# Fitting a nanobody to a BclA C-terminal domain

How do you grip a surface where greasy side chains sit among amides, acids and glycine-rich loops? A binder has to cover the nonpolar parts while replacing the hydrogen bonds that polar groups make with water. That is the problem posed by this site on a BclA C-terminal domain-containing protein from Oscillospiraceae.

Target sequence: MEFDRNALSYGTDISHTAGSSDFTINQPGVYSVQFHGVLSPADSDSFPANIVTSLESDGSIVPGASVPYNFQSAGDSTPQSFSVPLVVSKAPTTLQVVPTGSGYQASAIALDITRLGDIPT

Starting nanobody: QVQLVESGGGLVQPGGSLRLSCVDSRSLSGRVILNWYRQAPGKERELVAALYIDHEPDYADSVKGRFTISRDNAKNTVYLQMRDLKPEDTAVYYCNLEGSRRYRDSPWGQGTQVTVSS

Structure prediction before any mutation:
């Protein structure tokens, strides 16, 4: 899932190039990750069609950061959101929002990543 | 090659029960959607049940309350428990397992025949 702009960027702990699916965490720490968006089916005649939207950290599914939906028709749409804490133990770590299953279109998408603090030693 | 092996089908009288199994030759750990489909003769394949990572399953309205999807990660197996079977449940049943980008979608297996007749 590609995000076409950076509405607010603060410091260097998190980097993203507009239009990229990749969000790079440049410093180990505890983070809050929040996603919301509106998903609709891509042009398809085969319904129901299911999809799961997940947060991936270096290609691995982040527990608690998966949201399913079952599209019933071509005109269907769904608001999607998740909010999870994330321990990033190494840098760089790449975060992505990854839909699996049905083809989709996305609108009003936002990913908010905030560093909360250091990992306790 | 990745193979899905469905089993547990058969001939059963109306009101009977069957449990279908789907064994994946690879681990289930990379799968985010586990589906059961069915196809009756002359009809299109339809979604019957779906089990999502960390969420409650979905069922087609025609089977809700009668069918239960589940998984056993230790055995790499997905189940479909079917109860109160009806003649309209007669079909070939297929499993389909969806993974993240690093896992290819599994090809369709041969399926398992379920026949409900008196």
């Amino acid at each position: 899932m590609e995000f076409d702009r950076n509405a607010l960027s603060y410091g260097t702990d998190i980097s993203h190039t507009a239009g990229s699916s990749d969000f790079t965490i440049n410093q180990p720490g505890v983070y809050s990750v929040q996603f919301h968006g509106v998903l609709s089916p891509a042009d398809s005649d085969s319904f129901p069609a299911n999809i799961v939207t997940s947060l991936e950290s270096d290609g691995s599914i982040v527990p608690g950061a998966s949201v399913p939906y079952n599209f019933q028709s071509a005109g269907d749409s769904t608001p999607q959101s998740f909010s999870v804490p994330l321990v990033v133990s190494k840098a760089p770590t790449t975060l992505q929002v990854v839909p699996t299953g049905s083809g989709y279109q996305a609108s009003a998408i936002a990913l908010d990543i905030t560093r909360l603090g250091d990992i306790p030693t | 090659q990745v193979q899905l092996v469905e089993s547990g089908g058969g001939l059963v009288q109306p009101g009977g029960s069957l449990r279908l199994s789907c064994v994946d030759s690879r681990s289930l750990s990379g799968r985010v959607i586990l589906n059961w489909y069915r196809q009756a003769p002359g009809k299109e394949r339809e979604l019957v049940a779906a089990l999502y990572i960390d969420h409650e399953p979905d069922y087609a309205d025609s089977v809700k309350g009668r069918f239960t999807i589940s998984r056993d990660n230790a055995k790499n197996t997905v189940y479909l428990q079917m109860r109160d079977l009806k003649p309209e449940d007669t079909a070939v049943y297929y499993c389909n397992l969806e993974g993240s980008r690093r896992y290819r979608d599994s090809p369709w297996g041969q399926g398992t025949q379920v026949t409900v007749s008196s």

All structures and binding outcomes here come from computation, and none has been measured. Numbering runs sequentially along each chain, without an antibody scheme.

At the start, the binder's CDR1 and CDR2 loops lay Val32, Ile33, Tyr52, Ile53 and His55 over a patch that includes target Val52, Ile61 and Pro68. Binder Asn35 hydrogen-bonds to target Asn50.

## Trial 1: A50N and H55M

Problem: What happens when CDR2 gains an amide and trades histidine for methionine?

Solution: The pair is predicted to weaken binding sharply. Binder Ala50 only grazes target Asn50, while His55 bonds to the target's Ser66 backbone, a role methionine suits poorly. The variant has no reliable pose, so neither change can be singled out.

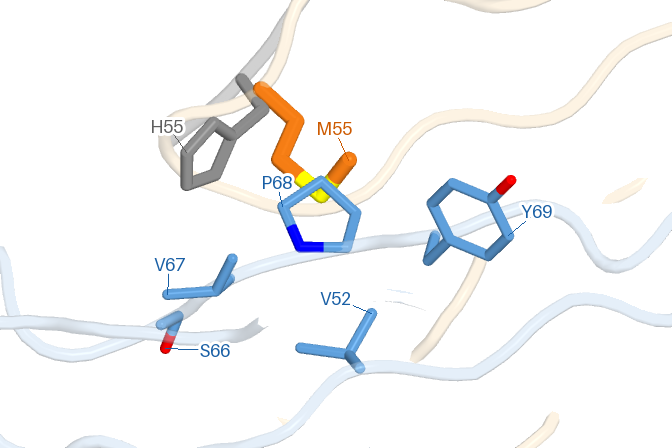
H55M overlaid on the earlier pose, with the old side chain gray, the new one orange, and target residues including Ser66 and Pro68 blue. These views use one predicted model apiece and draw its polar contacts as dashes; only those that persist from model to model count as bonds in the text.

## Trial 2: D58N

Problem: What does a neutral amide do in place of CDR2's Asp58?

Solution: Computed binding goes down steeply. The aspartate merely brushes target Asn70, and the variant cannot be placed reliably, so contacts do not explain the drop.

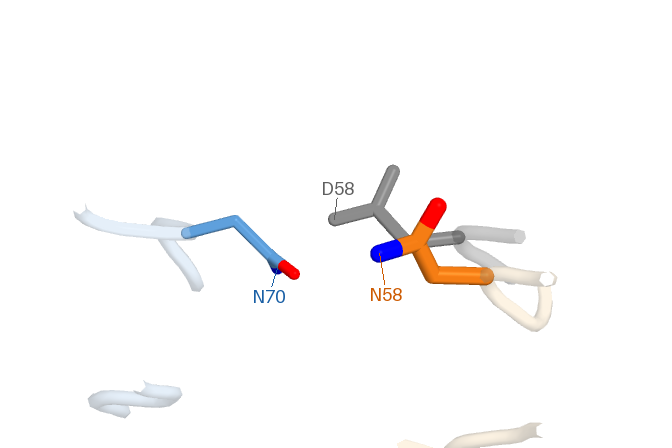
D58N beside target Asn70.

## Trial 3: E98R

Problem: What follows from reversing a charge in CDR3?

Solution: The change is predicted to strengthen binding and is kept. Glu98 hardly reaches target Thr100 and Gly101, whereas arginine rests against that glycine and bonds to its backbone. A long hydrogen-bond donor plausibly suits this exposed loop.

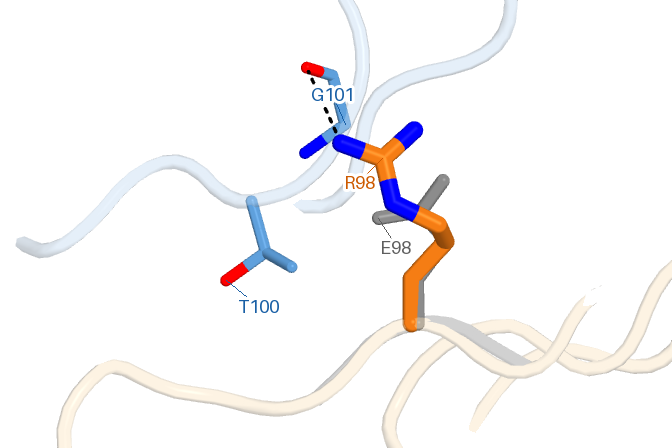
E98R with target Thr100 and Gly101.

## Trial 4: R101T

Problem: How does a short threonine compare with CDR3's Arg101?

Solution: Predicted binding stays about level, and the change is set aside. Arginine forms a salt bridge with target Glu56 and a hydrogen bond to target Gln96. Threonine bonds to that glutamate through both backbone and side chain, apparently an even trade.

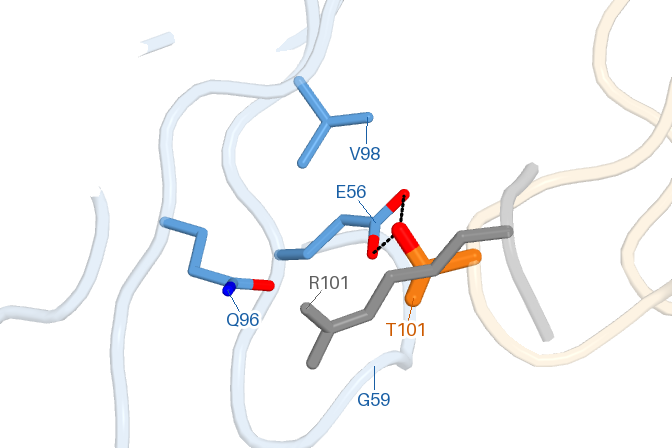
R101T with target Glu56 and Gln96.

## Trial 5: D54E and R101T

Problem: What if the same threonine comes with a longer acid in CDR2?

Solution: This design is predicted to bind more tightly, and both changes carry forward. Glu54 keeps aspartate's bond to the target's Gly64 backbone and adds contact with target Pro63, while Thr101 again engages target Glu56. Since R101T alone is neutral, glutamate's extra reach is the likelier contributor.

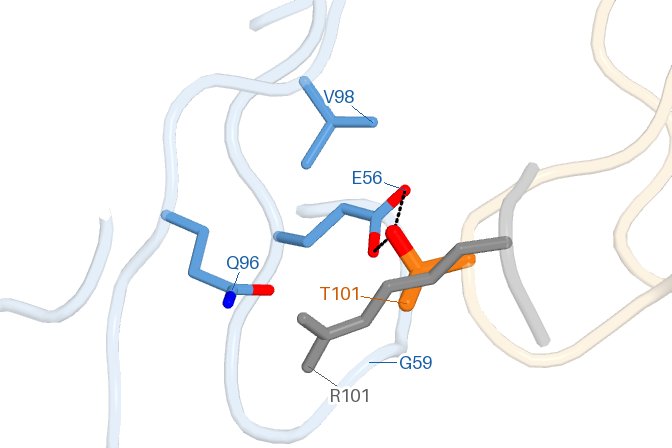
R101T among target Glu56, Gly59, Gln96 and Val98.

## Trial 6: Y52L

Problem: Can leucine stand in for CDR2's Tyr52?

Solution: The swap is predicted to impair binding. In the best design so far, tyrosine lies against target Asn50, Val52 and Pro68 and hydrogen-bonds to the asparagine. Leucine keeps that packing but lacks the hydroxyl. Binder Ile33 and Asn35 also lose their hold on target Asn50.

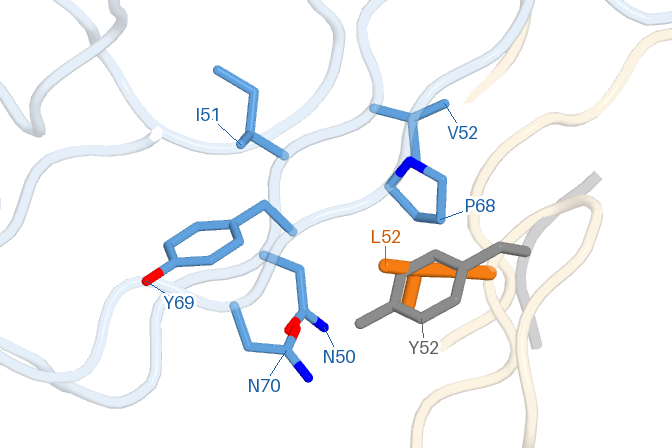
Y52L with target Asn50, Val52 and Pro68.

## Trial 7: I53R

Problem: How does arginine fare in place of CDR2's Ile53?

Solution: Computed binding goes down. Isoleucine nestles against target Ile61, which arginine scarcely meets, probably because a charged group suits it poorly. Bonds from binder Tyr52 to target Asn50 and from binder Asp58 to target Asn70 also disappear.

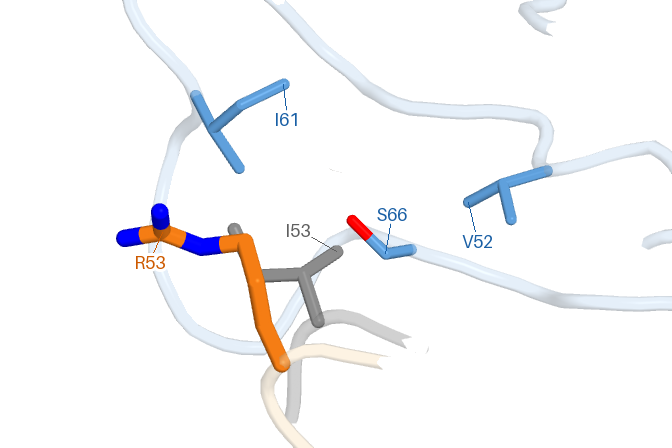
I53R near target Val52, Ile61 and Ser66.

## Trial 8: R98S

Problem: What happens when binder Arg98 shrinks to serine?

Solution: The variant is predicted to bind far more weakly. Arginine's contact with target Gly101 gives way to a glancing touch on target Thr100, and binder Arg102 stops packing against target Gly59. Serine may simply be too short.

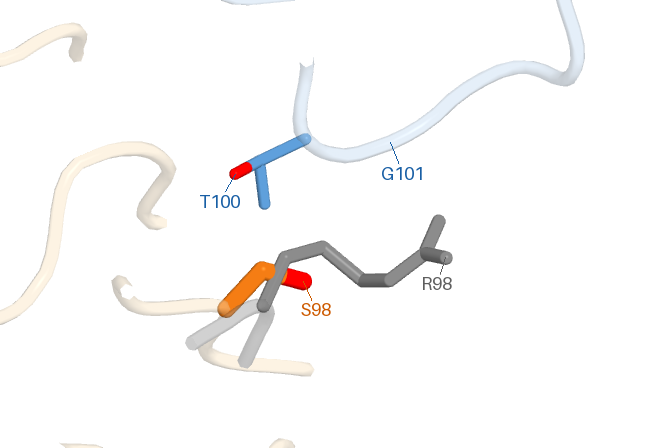
R98S with target Thr100 and Gly101.

## Trial 9: Y52I

Problem: How does branched isoleucine compare with binder Tyr52?

Solution: It is predicted to diminish binding. Isoleucine covers target Val52 and Pro68 but loses tyrosine's contact with target Asn50 entirely, and binder Ile33 parts from target Ile51. Nonpolar packing alone seems insufficient here.

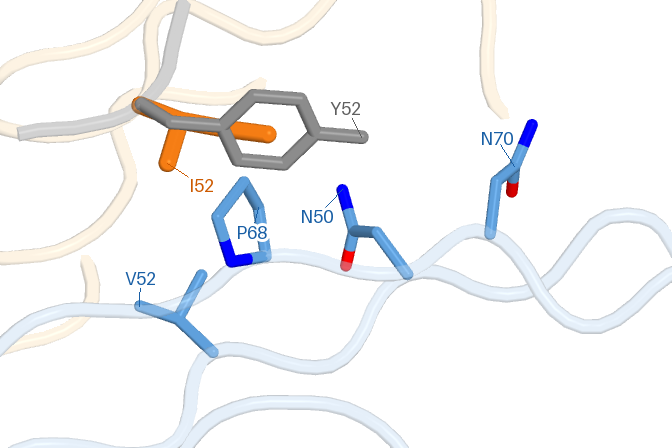
Y52I with target Asn50, Val52, Pro68 and Asn70.

## Trial 10: V32M

Problem: What does a longer nonpolar side chain do at CDR1's Val32?

Solution: Methionine is predicted to weaken binding. It touches target Ile61 and Thr100 as valine does. Binder Glu54 and His55 gain bonds to target Ser66, but binder Tyr52 loses its bond to target Asn50, which may matter more.

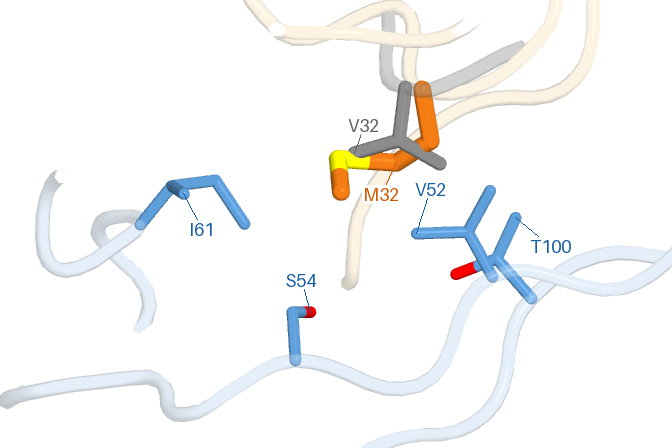
V32M with target Ile61 and Thr100.

## Trial 11: S29E and R104G

Problem: What comes of adding an acid to CDR1 and removing an arginine from CDR3?

Solution: Together they are predicted to boost binding, and both are kept. Neither position touches the target steadily before or after, and framework Leu47 loses contact with target Pro48. The contacts leave this gain unexplained.

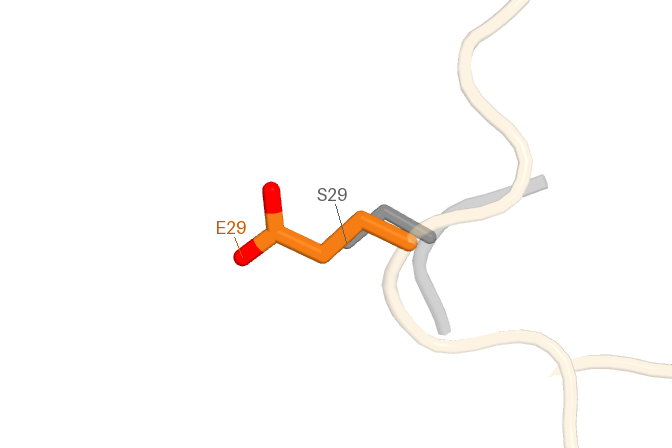
S29E, with no target residue close enough to draw.

## Trial 12: N35V and Y52T

Problem: Can small branched residues replace binder Asn35 and Tyr52?

Solution: Computed binding falls sharply. Both original side chains hydrogen-bond to target Asn50, so removing them together may unseat the binder, although the variant yields no dependable pose to check.

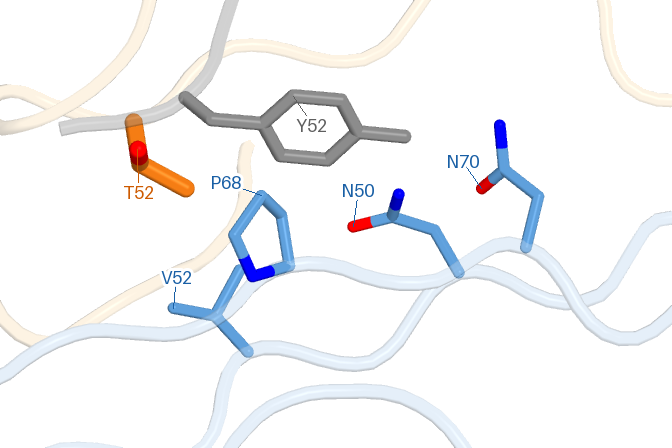
Y52T with target Asn50, Val52 and Pro68.

## Trial 13: D58E

Problem: What if binder Asp58 grows longer but stays acidic?

Solution: Predicted binding is essentially unchanged, so aspartate stays. Glutamate keeps the bond to target Asn70 and adds packing there. Set beside D58N, this suggests that charge matters more than length.

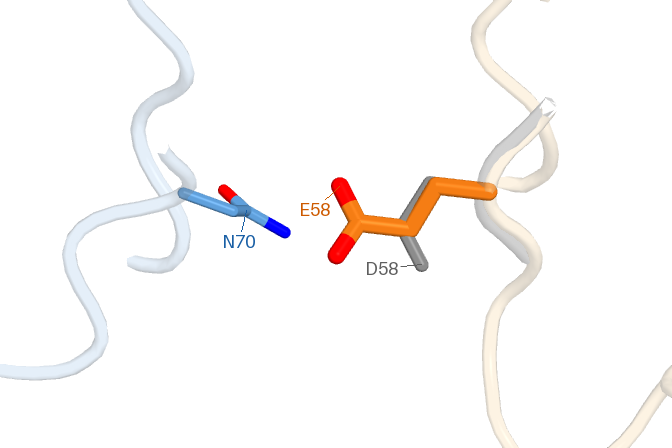
D58E beside target Asn70.

## Trial 14: Y52Q

Problem: How does a flexible amide compare with binder Tyr52?

Solution: The design is predicted to bind more weakly. Glutamine still touches target Val52 and Pro68, but bonds to target Asn70 instead of Asn50. Binder Ile33, Glu54 and His55 also shed contacts, so the new bond appears to be poor compensation.

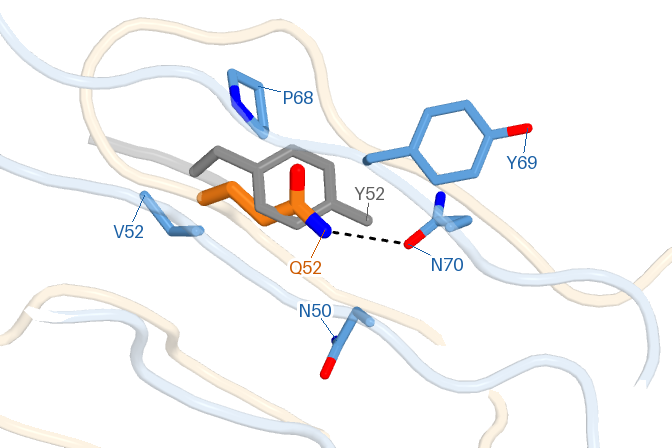
Y52Q with target Asn50, Pro68 and Asn70.

## Trial 15: V32Y and R98Y

Problem: What do tyrosines bring to CDR1 and CDR3?

Solution: The pair is predicted to impair binding. Tyr32 retains valine's contacts and adds bonds to target Ser54 and Glu56. Tyr98 lies against target Thr100 and Gly101 without arginine's backbone bond, and binder Ser100 leaves target Ile61. Either change could be responsible.

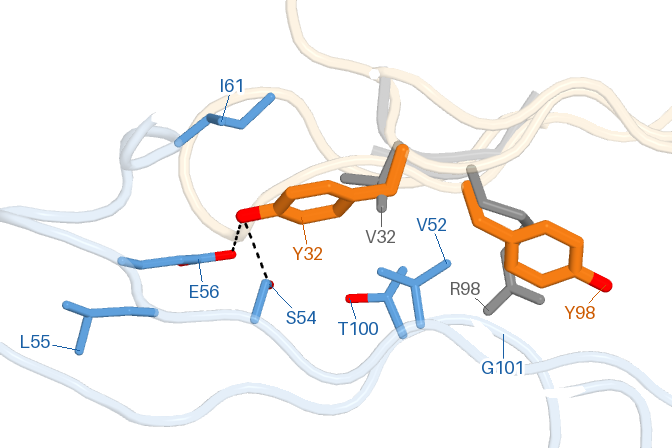
V32Y and R98Y with target Ser54, Glu56, Thr100 and Gly101.

## Trial 16: E54D and R98Y

Problem: What if Tyr98 accompanies a return to aspartate in CDR2?

Solution: Computed binding goes down. Asp54 loses glutamate's contact with target Pro63 and only skims target Gly64, while Tyr98 again lacks the bond to target Gly101. With both loop contacts disturbed, the blame cannot be divided.

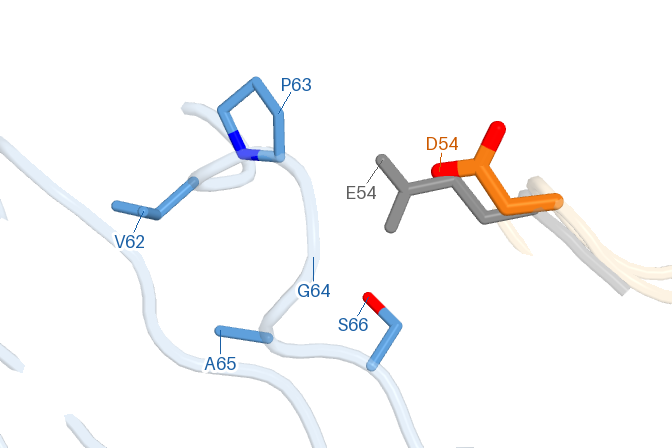
E54D beside target Pro63 and Gly64.

## Trial 17: S100A

Problem: Does the hydroxyl of CDR3's Ser100 matter?

Solution: Modelled binding holds steady without it, and serine stays. Alanine gives up a bond to the target's Gly59 backbone but still touches target Ile61. A new contact between binder Tyr103 and target Ser60 may offset the loss.

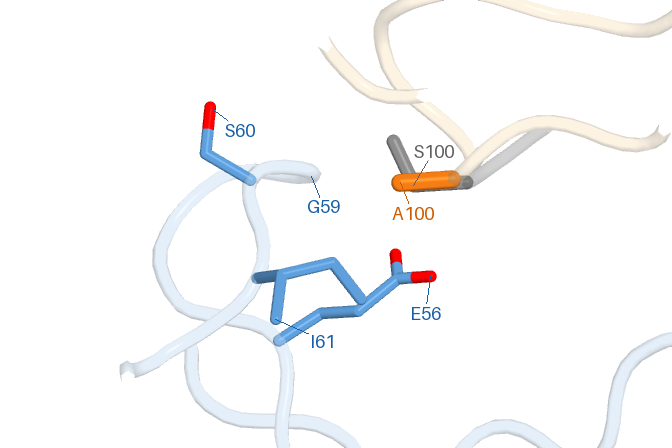
S100A with target Gly59, Ser60 and Ile61.

## Trial 18: Y52W and R102Y

Problem: How do a larger ring in CDR2 and a new ring in CDR3 fare?

Solution: They are predicted to diminish binding greatly. Trp52 extends its packing to target Asn70 but lacks tyrosine's bond to target Asn50. Tyr102 keeps the backbone pairing with target Gly59, yet loses arginine's bonds to target Ser60 and the target's Asp58 backbone. Both changes may contribute.

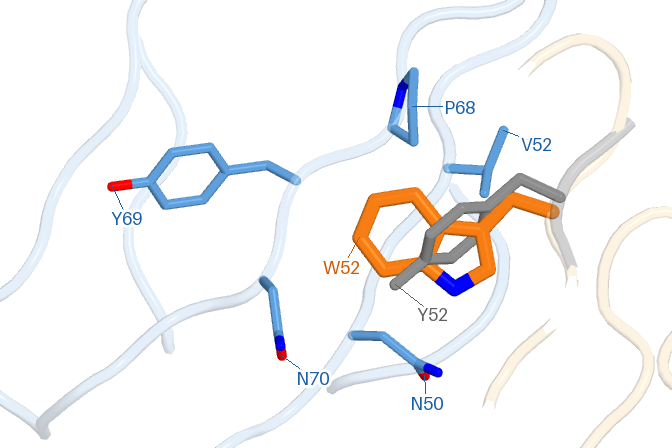
Y52W with target Asn50, Val52, Pro68 and Asn70.

## Trial 19: R98Q

Problem: Can neutral glutamine replace binder Arg98?

Solution: Computed binding is about the same, and arginine is retained. Glutamine only brushes target Asn50, Thr100 and Gly101, while binder Ile33 gains contact with that threonine. Neither arginine's charge nor its bond to the Gly101 backbone therefore looks essential.

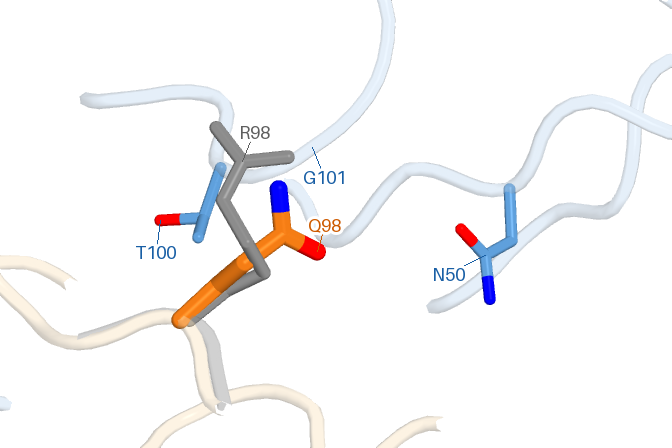
R98Q with target Asn50, Thr100 and Gly101.

## The design with S29E, D54E, E98R, R101T and R104G

The best design overall carries these five changes. Its interface is modelled with confidence, and it is predicted to bind far more tightly than the starting nanobody.

Final sequence: QVQLVESGGGLVQPGGSLRLSCVDSRSLEGRVILNWYRQAPGKERELVAALYIEHEPDYADSVKGRFTISRDNAKNTVYLQMRDLKPEDTAVYYCNLRGSTRYGDSPWGQGTQVTVSS

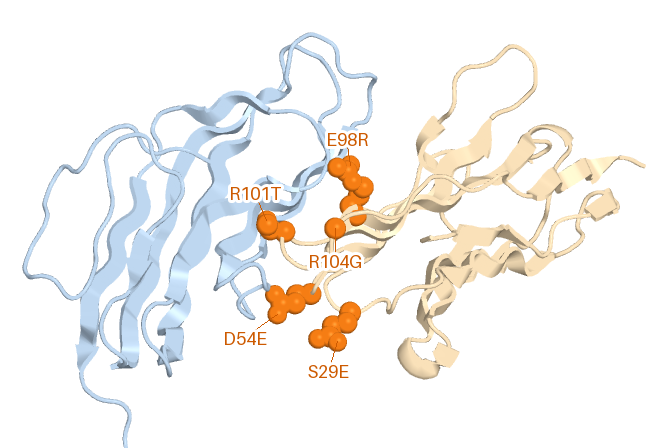
The final complex, with the target pale blue, the binder pale orange and the changed side chains as orange spheres.

## What this target wants

The predictions favor a nonpolar core of binder Val32, Ile33 and Ile53 over target Val52 and Ile61, with binder Asn35 and Tyr52 bonding to target Asn50. Tyrosine supplies both packing and that bond, and no replacement tried matches it.

Around the core, they favor polar side chains that reach the target's backbone: binder Glu54 to target Gly64, binder His55 to target Ser66, and binder Arg102 to target Asp58. These roles are less certain, because those positions change only in pairs. Binder position 58 does best with an acid, and position 98 with arginine or glutamine. Position 100 accepts serine or alanine, and position 101 threonine or arginine.

The models argue against arginine at binder position 53, methionine at 32, asparagine at 58 and serine at 98. They also discourage adding bulk just to collect contacts, since the variants with new or larger rings touch additional target residues yet are predicted to bind more weakly.